The target is a type II toxin-antitoxin system VapC family toxin from Pontibacter.

Target sequence: MKTKGNGIEKTKVPNHFSGYCPLIYFIEGNTAYQAGLKNFFAAFDKGDFAIITSTLTLLEVLVQPMKLNRQDLVEQYKRILSSASGIEILEITSAVACRAAELRAKYKLKTPDSIQVGTALEYEAKYFLTNDVRLSIIKEIKTITPQEL

Starting binder: MKLSKEERRKFLMQMLEFFVEMQNNKNGDKNSKLAKSIIDALFSFVKEPKKGNKKGKVKLFINLI

Backbone model:
């Protein structure tokens, strides 16, 4: 779907994996979503919250550029995802592994899911943003999942 | 790493677009349902007041896998 909107300055969008950026076009077609995302980034820029993730996320974002022999993108992603202010990539320590094992035993999670939640809990995340609604069964953390309307 | 806040926002947006595209490819559905869902979740998160305990910032773990 192609929709037109203004509110996000168009820079040279890297043609990393598709050559088409559906999220930007969806946002440009809906004023309410433009406002919501703007408020999210404004709160982030103000320092109202910090964003964390795990080195498993780093692994997953690097797979495709490596398959494409785009070492320039690999280095770019590494530089951007390092622990700069407001965004941290956190290590999967032995404490994380133990926590993930507990979660996997309790909820019958696949290993990647248990690692992500285990990391979130060990580093004291208050909220866990996921597009996987099945993870909402985990009672130890408050999930934020998309809901279809 | 010394990137401006604007550059970090643009890269995070590009990462979200990457994961939307990857999920669409898996489902054979390239529409905006996943994008809408991610934006709704982010919007919902910001609408509720978020407060860190003991003077700390609230931490949001983003699971894009």
């Amino acid at each position: 779907m192609k929709t037109k909107g203004n509110g996000i300055e168009k820079t040279k969008v890297p043609n990393h994996f598709s050559g088409y950026c559906p999220l930007i076009y969806f946002i440009e077609g809906n004023t309410a979503y433009q406002a919501g995302l703007k408020n999210f980034f404004a709160a982030f820029d103000k320092g109202d919250f910090a964003i964390i993730t795990s080195t498993l996320t780093l692994l997953e974002v690097l797979v495709q550029p490596m398959k494409l022999n785009r070492q320039d993108l690999v280095e770019q992603y590494k530089r951007i995802l390092s622990s700069a202010s407001g965004i941290e990539i956190l290590e999967i320590t032995s404490a994380v592994a133990c926590r993930a094992a507990e979660l996997r035993a309790k909820y019958k999670l696949k290993t990647p899911d248990s690692i992500q939640v285990g990391t979130a809990l060990e580093y004291e995340a208050k909220y866990f943003l996921t597009n996987d609604v099945r993870l909402s069964i985990i009672k130890e953390i408050k999930t934020i999942t998309p809901q279809e309307l | 790493m010394k990137l401006s806040k604007e550059e970090r926002r643009k890269f995070l947006m590009q990462m979200l677009e990457f994961f939307v595209e990857m999920q669409n490819n898996k489902n054979g559905d390239k529409n905006s349902k996943l994008a809408k869902s991610i934006i709704d979740a982010l919007f919902s998160f910001v609408k509720e007041p978020k407060k860190g305990n003991k003077k700390g910032k609230v931490k949001l773990f983003i699971n894009l896998i």

All structures here are predicted, and each verdict on binding is computed from their interfaces rather than measured.

What happens when Phe11 to Val and Gln14 to Met are made in the binder's first helix?

Result: The variant is predicted to bind better and becomes the template, the design that subsequent mutations build on. Phe11 lies against target Ile80 and Leu81, whereas the smaller Val11 meets target Val13, Ala84 and Ile87. Gln14 only grazes the target, but Met14 rests against its Tyr77. Either new nonpolar fit could explain the gain.

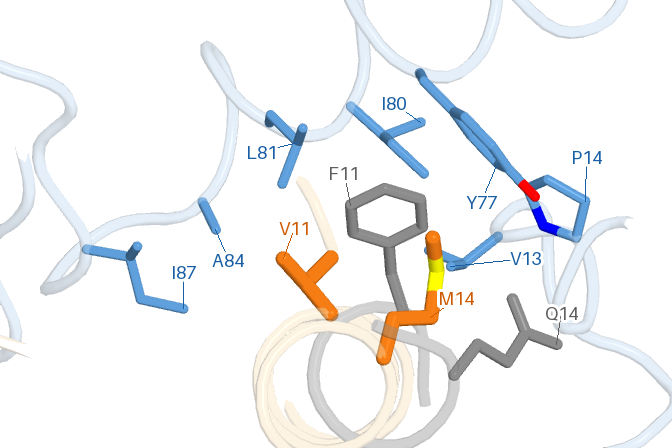
Phe11 to Val and Gln14 to Met near target Tyr77, Ile80 and Ala84, with old side chains gray, new ones orange and target residues blue. In every panel, a dashed line is a polar contact in that particular model; the text goes by what most predictions agree on, which may be fewer bonds.

How does the binder fare with Val11 to Phe, Lys51 to Asp in its second helix, and Leu60 to Glu in its strand?

Result: Predicted affinity decreases sharply, and the binder cannot be placed reliably. In the template, Leu60 touches target Ile51 and Tyr127, while Lys51 hardly meets the target. Burying a charge at position 60 is a plausible cost, though the other mutations may contribute.

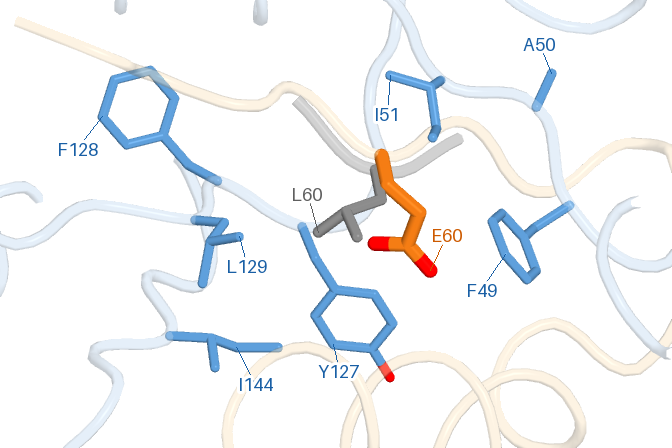
Leu60 to Glu beside target Phe49, Ile51 and Tyr127.

What follows from Glu17 to Leu and Phe19 to Ile in the first helix?

Result: This is a far poorer predicted binder, with no dependable placement. Leu cannot make Glu17's hydrogen bonds to the backbone of target Leu23 and Ile24. Ile may also be too short to replace Phe19 against target Leu129, Thr130, Asn131 and Pro146.

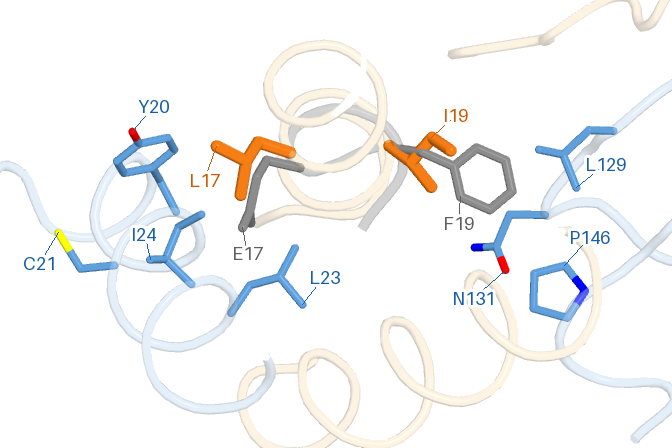
Glu17 to Leu and Phe19 to Ile near target Leu23, Ile24, Asn131 and Pro146.

What about Lys5 to Phe and Leu12 to Met in the first helix, with Phe61 to Leu in the strand?

Result: The variant is much less likely to bind, by the model, and its position is uncertain. The template's Lys5 meets target Asp45, and its Leu12 meets target Phe40, Phe41 and Phe44. Phe61 fills a pocket lined by target Ile52, Thr119, Ala120 and Phe128, which Leu might leave partly empty.

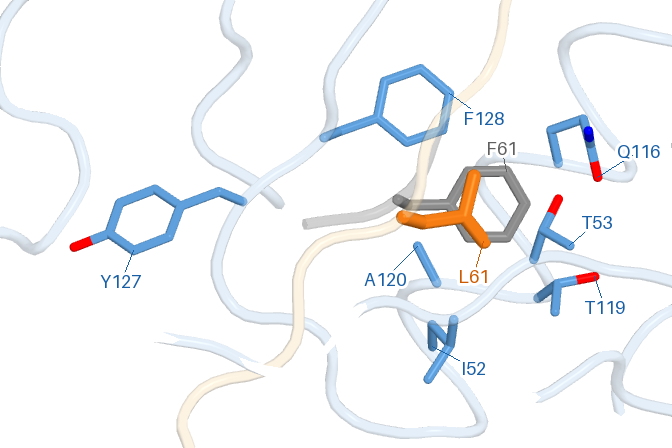
Phe61 to Leu among target Ile52, Thr119, Ala120 and Phe128.

How do Ala35 to Leu and Leu42 to Tyr affect the second helix?

Result: The design is predicted to bind far worse, and no trustworthy complex emerges. Ala35 sits against target Leu23 and Phe26, and Leu42 against target Phe40. Both replacements are larger, so crowding is a reasonable guess.

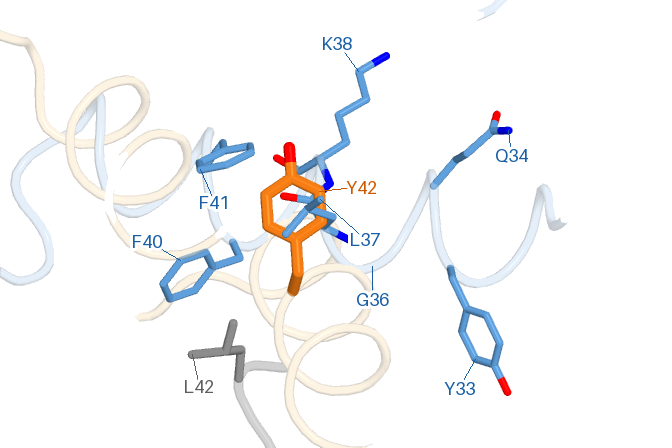
Leu42 to Tyr, overlaid on the template's pose, near target Leu37 and Phe40.

What comes of Asn24 to Pro in a loop, plus Leu60 to Phe and Asn63 to Ser in the strand?

Result: Predicted affinity increases, making this the template. Phe60 keeps the backbone hydrogen bonds to target Ala50 and Ile52 and adds contacts with target Phe49 and Ile144. Ser63 gives up hydrogen bonds to target Gln116 and Thr130, and position 24 has no steady contact before or after. The ring's fuller hydrophobic fit is the likeliest benefit, though it is not tested alone.

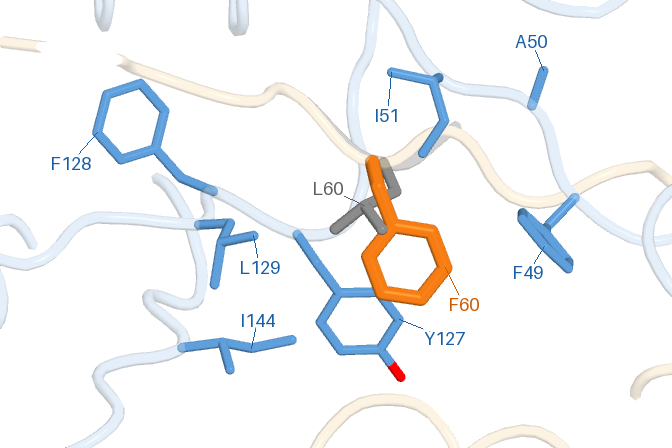
Leu60 to Phe among target Phe49, Ile51, Tyr127 and Ile144.

What is the effect of Arg9 to Ser and Lys10 to Leu in the first helix?

Result: Predicted affinity decreases steeply, leaving the binding mode unresolved. Arg9 lies along target Phe41 and forms a salt bridge with target Asp45, and Ser has neither the length nor the charge for that. This may matter more than changing Lys10, which touches target Val13.

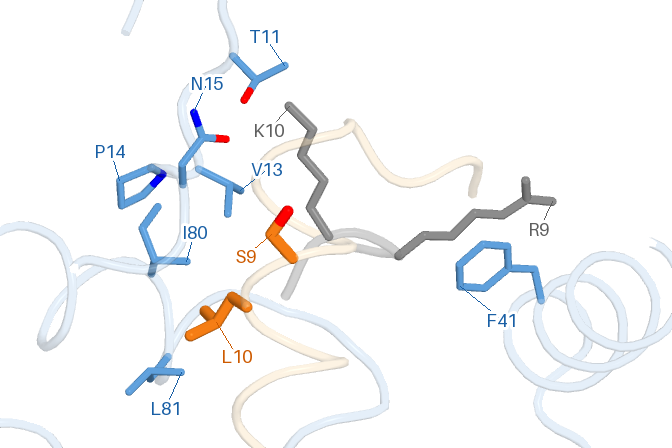
Arg9 to Ser and Lys10 to Leu, overlaid on the template's pose, near target Val13 and Phe41.

How does the model judge Phe18 to Ile in the first helix with Lys57 to Leu just before the strand?

Result: The pair makes a poorer predicted binder. Ile18 retains target His16 and Tyr77 but no longer reaches target Phe17 or Val61. Position 57 meets target Phe49 and Ala50 either way, so the shorter reach at 18 is the more visible suspect.

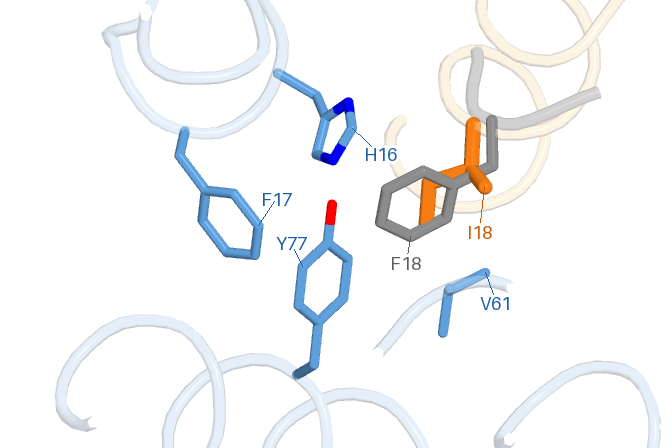
Phe18 to Ile beside target His16, Phe17, Val61 and Tyr77.

What do Leu3 to Ile near the N-terminus and Leu34 to Phe in the second helix do?

Result: Predicted affinity is about the same, and the template stays. Ile3 keeps target Ser83 and Ala84 but loses target Lys12, while Phe34 keeps target Pro146 and adds target Asn131. These small shifts may cancel or simply matter little.

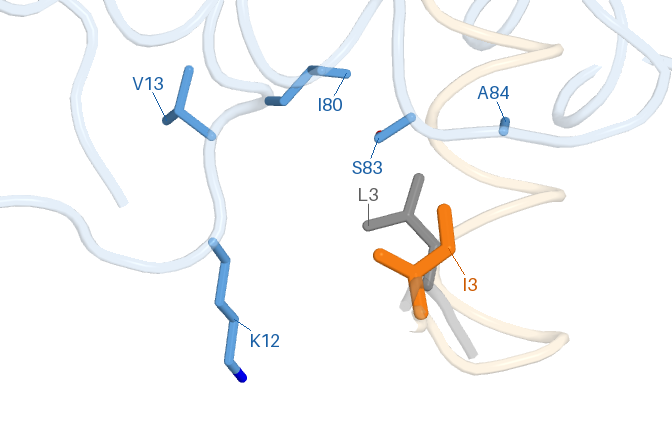
Leu3 to Ile near target Lys12, Ser83 and Ala84.

What happens with Arg9 to Ala and Phe19 to Leu, both in the first helix?

Result: The variant is predicted to bind much worse and finds no reliable position. Ala9 cannot form the salt bridge to target Asp45, and Leu19 lacks the ring that lies against target Asn131 and Pro146. Either loss could be responsible.

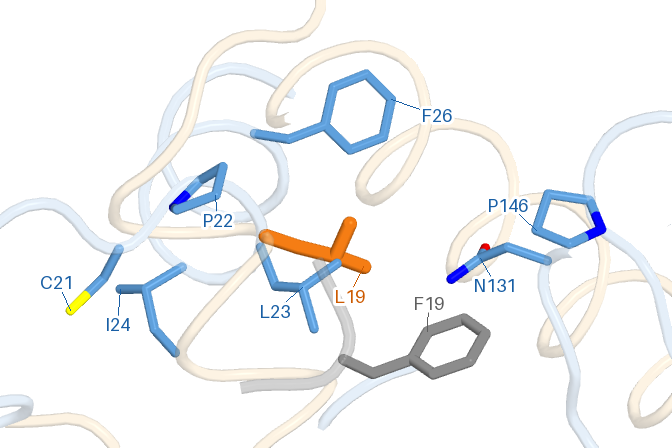
Phe19 to Leu, overlaid on the template's pose, near target Leu23, Asn131 and Pro146.

How about Met14 to Gln in the first helix and Lys36 to Arg in the second?

Result: By the model, this variant is less likely to bind, even though Arg36 keeps target Phe26 and adds a hydrogen bond to target Tyr33. Gln14 touches target Ile80, whereas the template's Met14 touches target Leu81. Together with the first variant, this suggests that the patch prefers nonpolar Met.

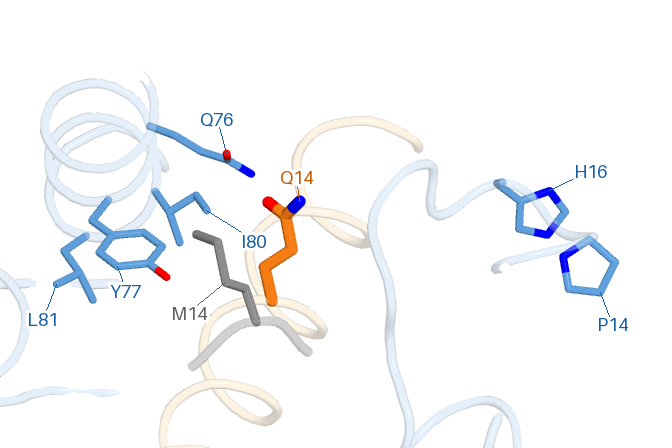
Met14 to Gln near target Tyr77, Ile80 and Leu81.

What follows from Arg8 to Gln in the first helix, Ile39 to Thr in the second, and Phe60 to Glu?

Result: The design is a much poorer predicted binder whose placement is unclear. The template's Arg8 hydrogen-bonds to the backbone of target Ser85, and its Ile39 nestles among target Leu23, Phe26, Ile27 and Tyr33. Thr39 and Glu60 both bring polar groups to hydrophobic surfaces, which is probably costly.

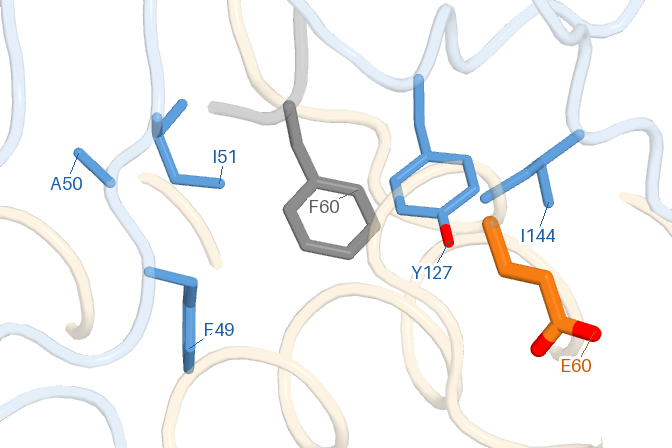
Phe60 to Glu, overlaid on the template's pose, among target Phe49, Ile51 and Tyr127.

What do Lys30 to Glu and Leu42 to Val in the second helix bring?

Result: Predicted affinity increases greatly, and this becomes the template. Val42 keeps target Phe40 and also meets target Phe49, while position 30 makes no steady contact in either form. The smaller side chain may let the helix settle closer, but the contacts alone do not explain so large a gain.

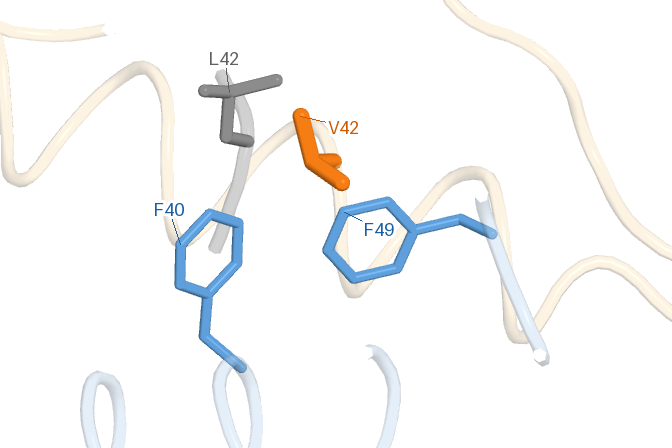
Leu42 to Val beside target Phe40 and Phe49.

How does the first helix respond to Lys10 to Met and Phe19 to Leu?

Result: The variant is far less likely to bind, by the model. Met10 only brushes target Cys21 and Ile24, where Lys10 has no steady contact. Leu19 keeps target Leu129, Thr130 and Pro146 but loses target Asn131, as do binder Met22 and Gln23. The ring may support this whole corner of the interface.

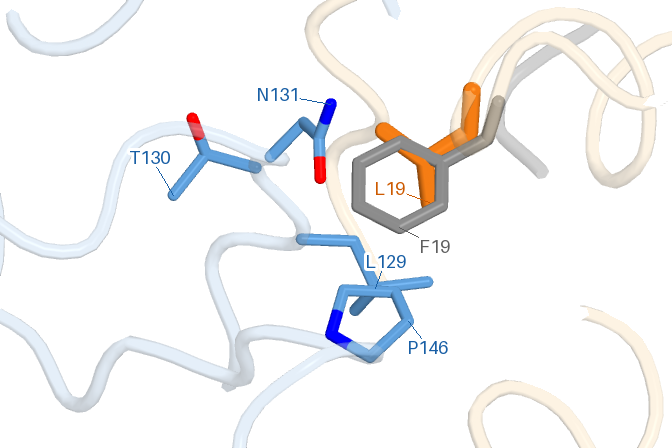
Phe19 to Leu among target Leu129, Thr130, Asn131 and Pro146.

And what of Lys10 to Met with Phe18 to Met?

Result: Predicted affinity is essentially unchanged, so the template stands. Met10 rests against target Cys21 and Ile24. Met18 loses target His16 and Tyr77 but, unlike Ile18, keeps target Val61. Because Met10 is tolerated here, Leu19 is the likelier cause of the previous drop.

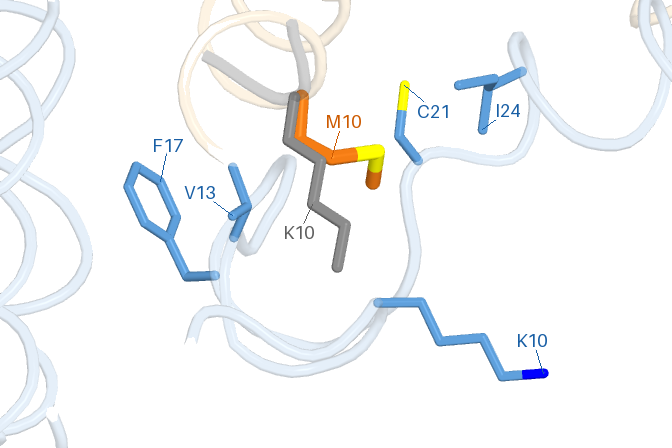
Lys10 to Met near target Cys21 and Ile24.

What is the effect of Arg8 to Lys, Lys55 to Arg in the loop before the strand, and Phe61 to Trp?

Result: The design is predicted to bind far worse, with no convincing docked arrangement. Both Arg and Lys swaps preserve charge, Arg8 lying against target Ala84 and Ser85 and Lys55 scarcely reaching target Asp48. Trp may be too large for the pocket that holds Phe61, although that mutation is not isolated.

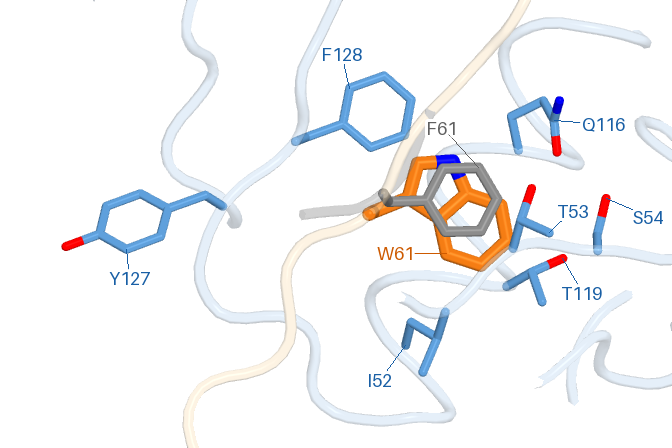
Phe61 to Trp among target Ile52, Gln116, Thr119 and Phe128.

What comes of Lys10 to Met, Pro49 to Asp in the second helix, and Ile65 to Asn at the C-terminus?

Result: This is a better predicted binder and becomes the template. Met10 touches target Cys21, and Asp49 forms a salt bridge with target Lys126, where Pro has no steady contact. Ile65 lies against target Leu56, Glu60 and Gln116, whereas Asn65 hydrogen-bonds to the latter two and touches target Pro112. Matching these polar partners plausibly helps, though no single mutation can take the credit.

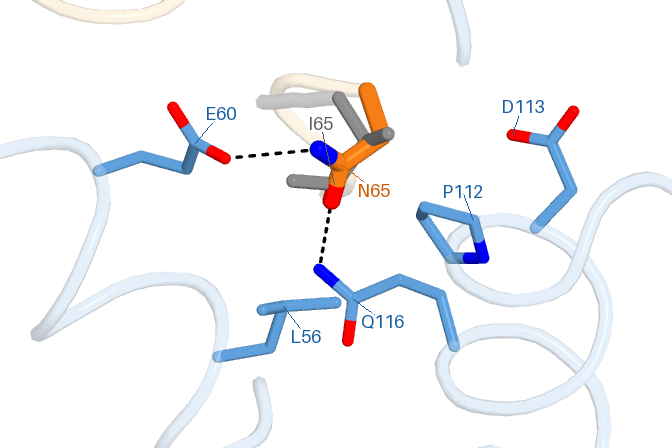
Ile65 to Asn near target Glu60, Pro112 and Gln116.

That last variant is the best overall and is predicted to bind far better than the start, with a confidently modelled interface. It carries Met10, Val11, Met14, Pro24, Glu30, Val42, Asp49, Phe60, Ser63 and Asn65.

Final binder: MKLSKEERRMVLMMMLEFFVEMQPNKNGDENSKLAKSIIDAVFSFVKEDKKGNKKGKVKFFISLN

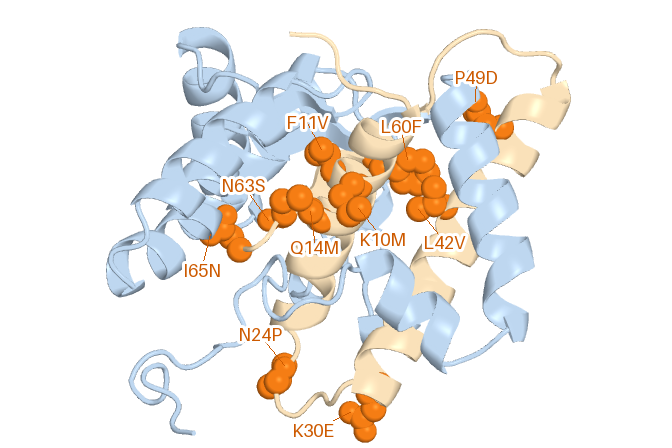
The whole final complex, with the target pale blue, the binder pale orange and side chains that differ from the start as orange spheres.

For this target, the predictions favor a binder strand, residues 58 to 63, that pairs by backbone hydrogen bonds with the target strands around Ala50 and Tyr127. Binder Phe60 and Phe61 anchor it in hydrophobic surroundings. The binder's helices supply Phe19 against target Asn131 and Pro146, a compact Val42 against target Phe40 and Phe49, and nonpolar side chains at 11, 12, 14, 18 and 39. Around this core, the favored designs match polar partners: binder Arg9 with target Asp45, binder Asp49 with target Lys126, and binder Asn65 with target Glu60 and Gln116.

Since the mutations come in groups, the cautions are inferences. The predictions argue against a charge at binder position 60, a smaller or larger residue at 61, Leu or Ile at 19, added bulk at 35 and 42, and the loss of Arg9.